Researcher: The target is 2,4-dihydroxyhept-2-ene-1,7-dioic acid aldolase from Pseudomonadota: MLQSKAVVTTEHASKYLQQLCKHFAHKVSVDYDAARGKVDFPFGDCIMRADEAALTIECSAKTDEELARAQNVIDDHLTRFAWREKPEIAWQA

The starting nanobody, numbered sequentially along its chain, is: QVQLQESGGGLVQAGGSLRLSCAVSGIKVKDNINYWYRQAPGKQRELVAIIDEDNDIDYADSAKGRFTISRDNTKNTVYLQMDNLKPEDTAVYYCNADDIFGDYWGQGTQVTVSS

Modeller: All structures and effects on binding here are computed rather than measured.

Researcher: Does the first trial, histidine in place of Tyr35, phenylalanine in place of Asp58 and glutamate in place of Asp98, damage the interface?

Modeller: Yes, predicted binding suffers greatly. In the baseline, Tyr35 in CDR1 rests against target Arg80, while Asp58 in CDR2 and Asp98 in CDR3 form salt bridges with target Arg84 and Arg80 respectively. The variant cannot be placed reliably, so its contacts offer no explanation.

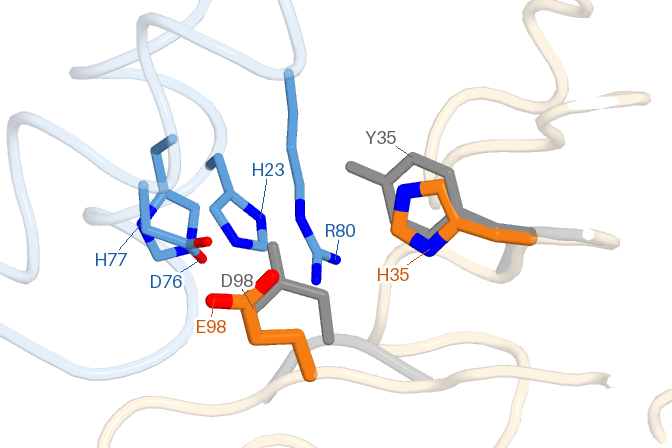
Glutamate in place of Asp98 and histidine in place of Tyr35, overlaid on the baseline pose, with old side chains gray, new ones orange and target His77 and Arg80 blue. The close-ups each come from a single predicted structure, whose polar contacts are dashed; the description keeps to bonds found in a majority of the models.

Researcher: With aspartate in place of Ile33 and tyrosine in place of Asp103, does the binder retain less affinity?

Modeller: Yes, it is predicted to retain less. Position 33 in CDR1 keeps target His23 but loses Phe81. In CDR3, Tyr103 lies against target Asp76 and Arg80 without the old salt bridge. Either loss could contribute.

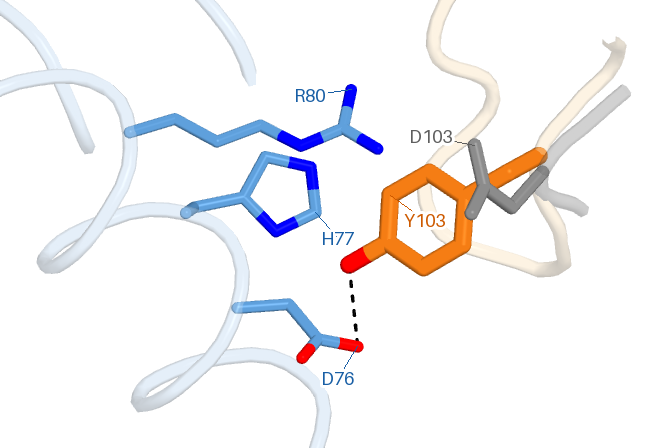
Tyrosine in place of Asp103, beside target Asp76 and Arg80.

Researcher: Do aspartate in place of Glu53 and tryptophan in place of Asp58, both in CDR2, favour or disfavour binding?

Modeller: They strongly disfavour predicted binding. Glu53 hydrogen-bonds to target His23 in the baseline, but the variant has no trustworthy pose to compare. Tryptophan cannot replace Asp58's charge pairing with target Arg84, which may matter.

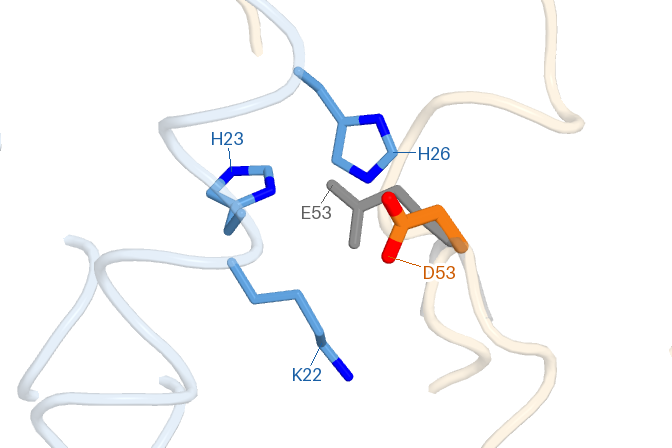
Aspartate in place of Glu53, overlaid on the baseline pose near target His23 and His26.

Researcher: With valine in place of Ile100 and glutamate in place of Asp103, both in CDR3, would the complex be more or less stable?

Modeller: Much more stable, as modelled, and this becomes the baseline. The smaller valine still meets target His23, Phe24 and Lys27. The longer glutamate keeps the salt bridge to target Arg80 and adds packing against it. Binder Asp98 gains a hydrogen bond to target His23, so the loop may sit better, though neither swap can take sole credit.

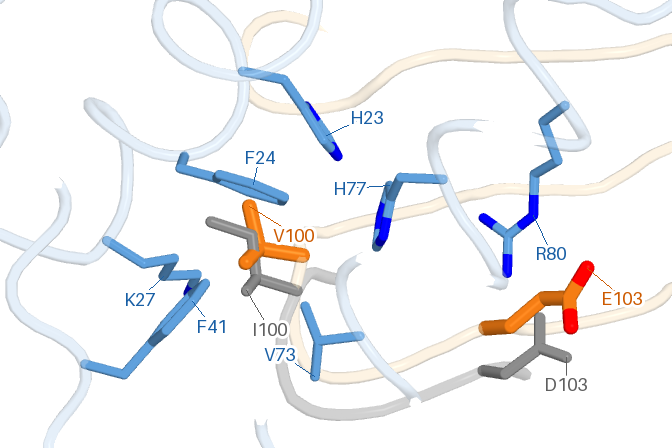
Valine in place of Ile100 and glutamate in place of Asp103, with target His23, Phe24, Lys27 and Arg80.

Researcher: Would alanine in place of Asp99 and aspartate in place of Gly102 beat that baseline?

Modeller: Yes, the prediction is better, and both CDR3 swaps carry forward. Ala99 gives up a salt bridge and only grazes target Lys27, while position 102 has no lasting contact before or after. The contacts don't explain the gain.

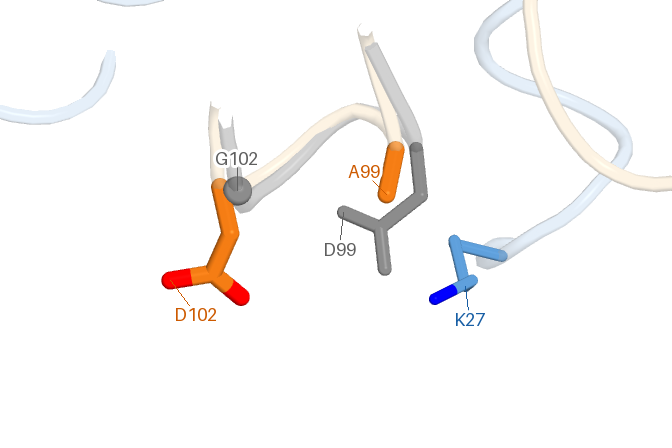
Alanine in place of Asp99 and aspartate in place of Gly102, with target Lys27.

Researcher: Do tyrosine in place of Ile50, threonine in place of Val100 and isoleucine in place of Phe101 damage the interface?

Modeller: Yes, computed binding suffers badly. Tyr50 in CDR2 only skims the target. Thr100 loses target His23, and Ile101 loses target Lys27 and Val28. A more polar, less aromatic CDR3 tip may suit this largely hydrophobic patch poorly.

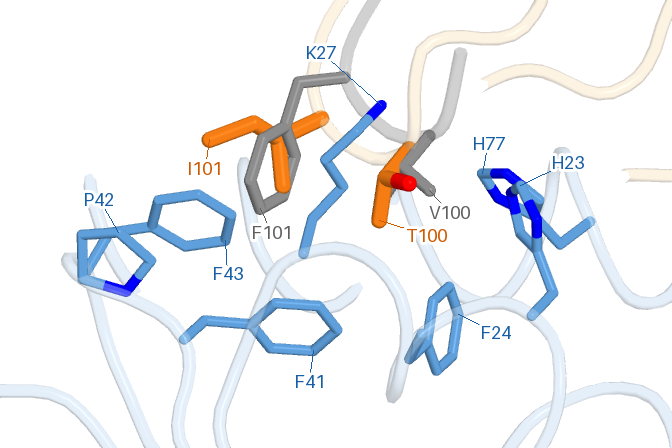
Isoleucine in place of Phe101 and threonine in place of Val100, with target Phe24, Phe41 and Phe43.

Researcher: Does a variant with serine in place of Lys28 and histidine in place of Glu53 retain less affinity?

Modeller: No, predicted affinity is about the same, so the baseline stays. Position 28 in CDR1 makes no sustained contact. His53 preserves the hydrogen bond to target His23 and leans on Lys22 and His26, suggesting the acid is dispensable.

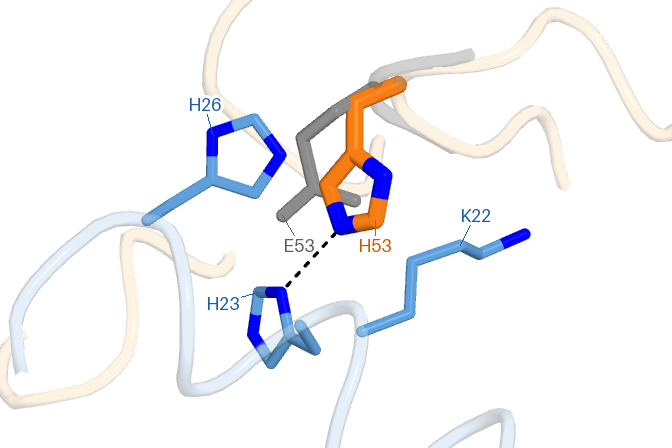
Histidine in place of Glu53, with target Lys22, His23 and His26.

Researcher: Do those two swaps plus alanine in place of Asn55 favour or disfavour binding?

Modeller: Neither, by prediction. His53 again hydrogen-bonds to target His23, and neither residue at CDR2 position 55 engages the target steadily.

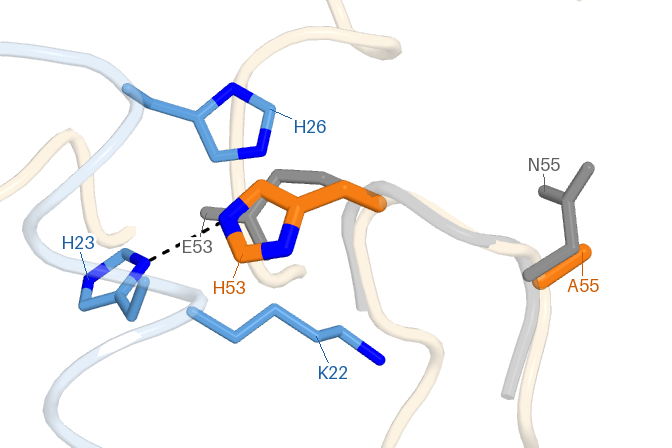
Histidine in place of Glu53 and alanine in place of Asn55, with target His23 and His26.

Researcher: How stable would the complex be with tryptophan in place of Asp58, alanine in place of Asp98 and threonine in place of Ala99?

Modeller: Far less stable in the model. The two aspartates' salt bridges to target Arg84 and Arg80 vanish, along with Asp98's hydrogen bonds to target His23 and His77. Thr99 adds a backbone hydrogen bond to that same His77, apparently too little to compensate.

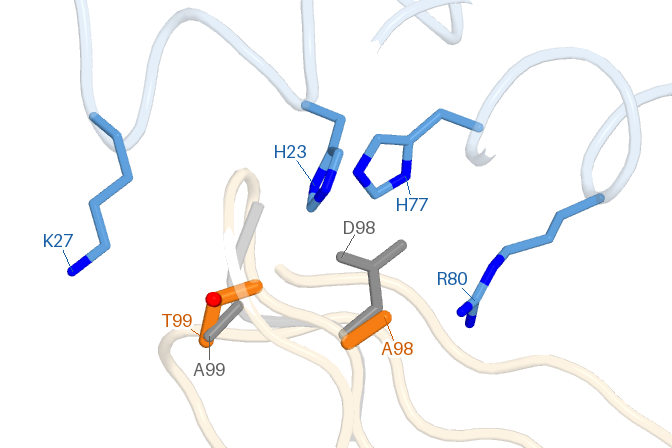
Alanine in place of Asp98 and threonine in place of Ala99, with target His23, His77 and Arg80.

Researcher: Would aspartate in place of Lys30 and histidine in place of Glu53 beat the baseline?

Modeller: Probably not; they are predicted to be even. Position 30 in CDR1 has no regular partner with either charge. His53 hydrogen-bonds to both target His23 and His26, without evident benefit.

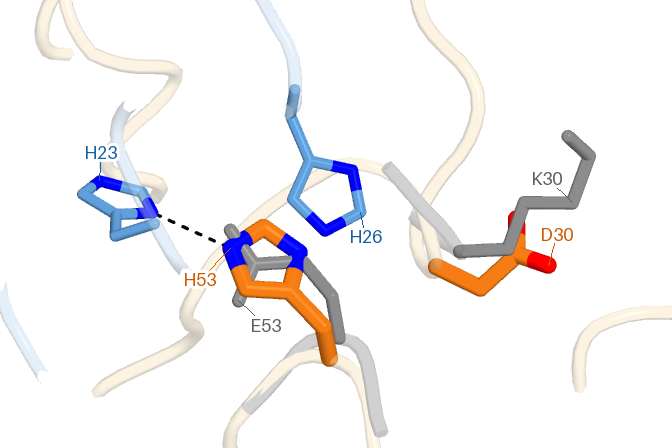
Histidine in place of Glu53 and aspartate in place of Lys30, with target His23 and His26.

Researcher: Do tyrosine in place of Glu53, glutamate in place of Asp102 and aspartate in place of Glu103 damage the interface?

Modeller: No, binding is expected to hold. Tyr53 trades the hydrogen bond for broader packing across target Lys22, His23 and His26. Position 102 remains unengaged, and Asp103 still pairs with target Arg80, so either acid seems workable there.

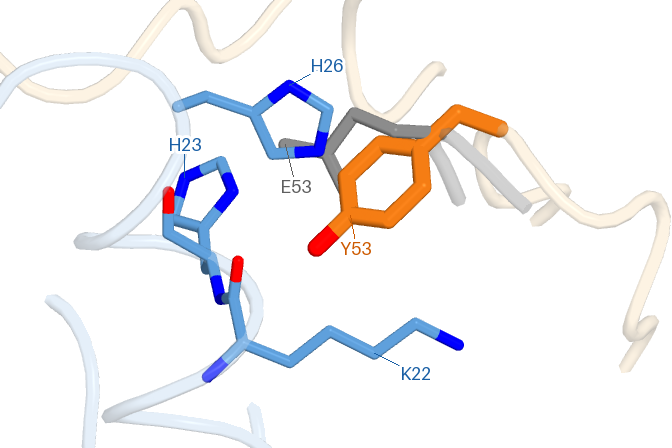
Tyrosine in place of Glu53, with target Lys22, His23 and His26.

Researcher: With histidine in place of Glu53 and threonine in place of Ile57, is less affinity retained?

Modeller: No, computed affinity is about level. His53 keeps the bond to target His23, and position 57 in CDR2 has no persistent contact. Binder Asp56 loses its salt bridge to target Lys22, seemingly at little net cost.

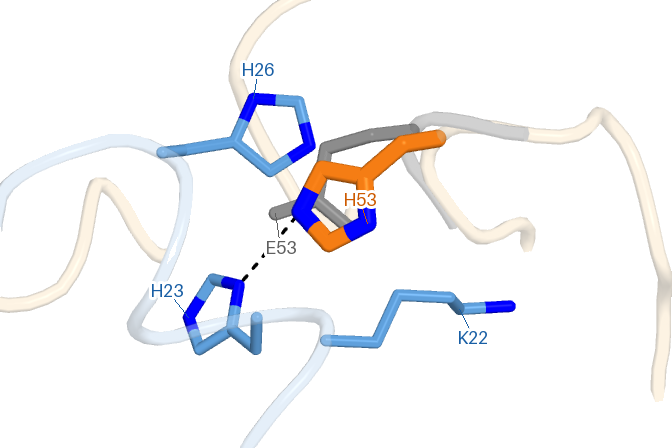
Histidine in place of Glu53, near target Lys22, His23 and His26.

Researcher: Do aspartate in place of Lys30, leucine in place of Asn34 and histidine in place of Glu53 favour or disfavour binding?

Modeller: They favour predicted binding, and all three enter the baseline. His53 keeps the bond to target His23, Asp30 brushes target His26, and binder Asp31 gains a hydrogen bond to that histidine. The trial without Leu34 comes out even, which points to leucine, at least in this combination. It has no steady contact itself, so it may act by shaping CDR1.

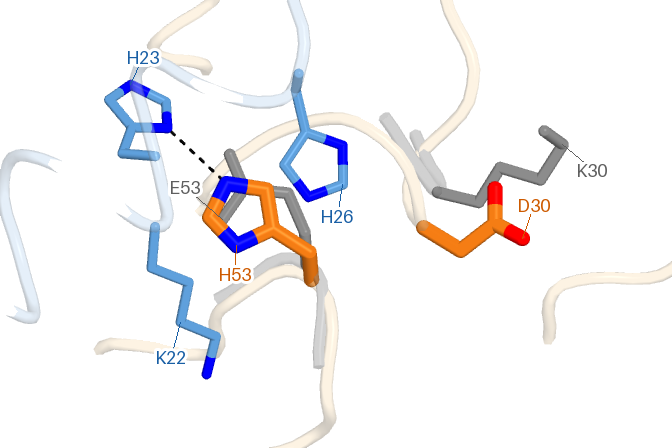
Histidine in place of Glu53 and aspartate in place of Lys30, with target Lys22, His23 and His26.

Researcher: Would leucine in place of Ile33 and tryptophan in place of Val100 make the complex more or less stable?

Modeller: Much less stable, by prediction. Leu33 keeps isoleucine's partners, but Trp100 leaves target His23 and Phe24, lying against Lys27 and Val28. Binder Asp98 also loses its bond to target His23. The indole may be too bulky for valine's niche.

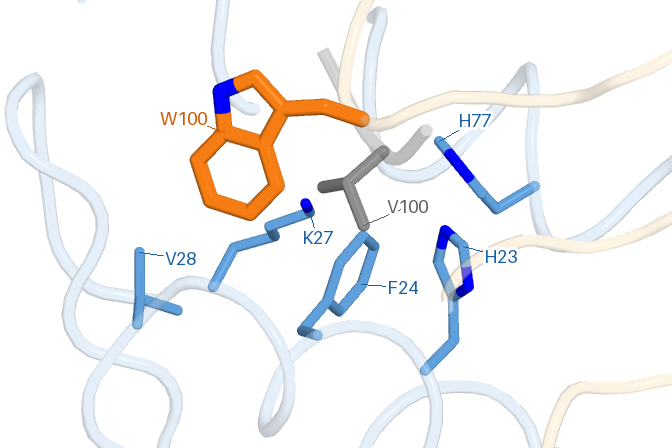
Tryptophan in place of Val100, with target His23, Phe24, Lys27 and Val28.

Researcher: Would glutamine in place of Asp30 and tyrosine in place of Asp98 beat the baseline?

Modeller: No, it is predicted to fall far short. Position 30 still just grazes target His26. Tyr98 bonds to the backbone of target Asp76 and His77, but forfeits the Arg80 salt bridge and His23 hydrogen bond. A short acid probably suits this spot better.

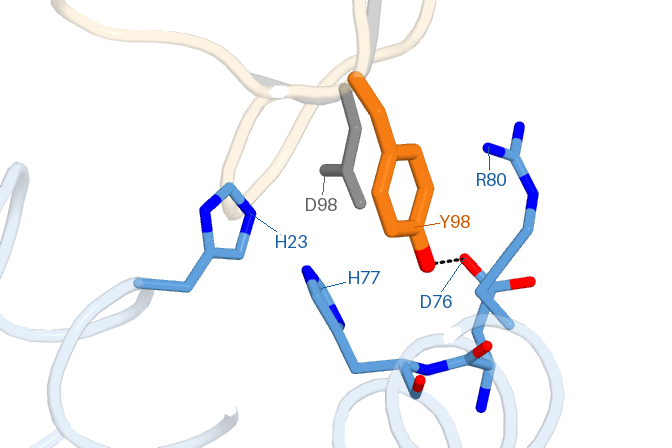
Tyrosine in place of Asp98, with target His23, Asp76, His77 and Arg80.

Researcher: Do glutamine in place of Ile33, tyrosine in place of Phe101 and glutamine in place of Glu103 damage the interface?

Modeller: Yes, modelled binding suffers severely. Gln33 loses target His23, and Tyr101 loses target Lys27, Val28 and Val73 while gaining Pro42. Neutral Gln103 only hydrogen-bonds to target Arg80, which also loses its salt bridge with binder Asp98. Lost packing and lost charge pairing may both contribute.

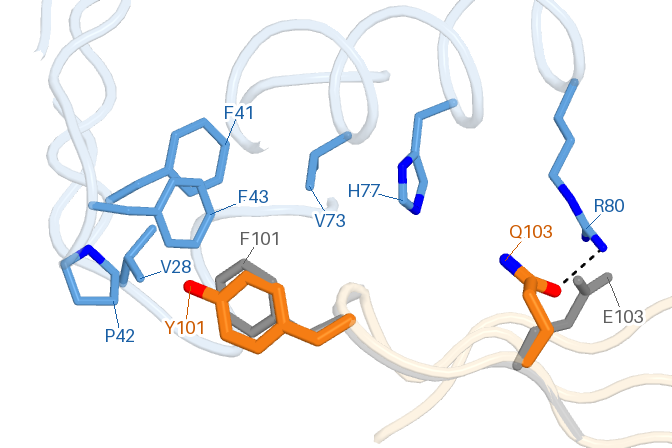
Tyrosine in place of Phe101 and glutamine in place of Glu103, with target Phe41, Phe43 and Arg80.

Researcher: Which design is best overall?

Modeller: The one carrying Asp30, Leu34, His53, Ala99, Val100, Asp102 and Glu103, predicted to bind far better than the start: QVQLQESGGGLVQAGGSLRLSCAVSGIKVDDNILYWYRQAPGKQRELVAIIDHDNDIDYADSAKGRFTISRDNTKNTVYLQMDNLKPEDTAVYYCNADAVFDEYWGQGTQVTVSS

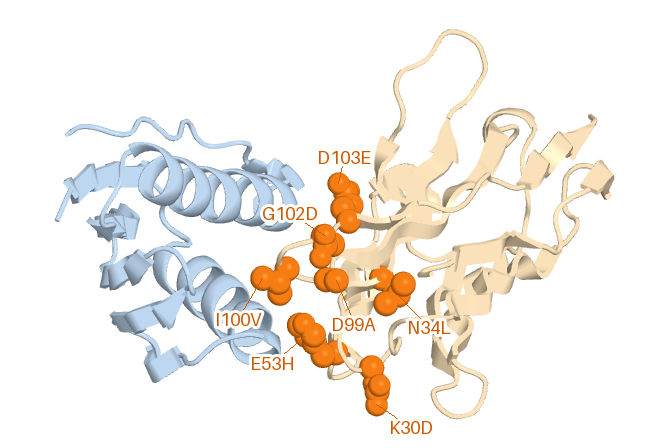
The final complex, with the target pale blue, the binder pale orange and changed side chains as orange spheres.

Researcher: What does this target want from a binder?

Modeller: The predictions favour acids facing its arginines: binder Asp98 and an acid at 103 for target Arg80, and binder Asp58 for target Arg84. They also favour well-fitted hydrophobic side chains: Ile33 against target His23 and Phe81, compact Val100 against target Phe24, and aromatic Phe101 against target Val28, Phe41 and Phe43. Leu34 appears to help indirectly, the pair Ala99 and Asp102 is favoured, and binder position 53 accepts glutamate, histidine or tyrosine.

The predictions disfavour removing the arginine-facing acids, putting polar residues at those hydrophobic positions, or adding a bulky ring at 100. Because the swaps come in groups, these preferences for individual positions remain inferences.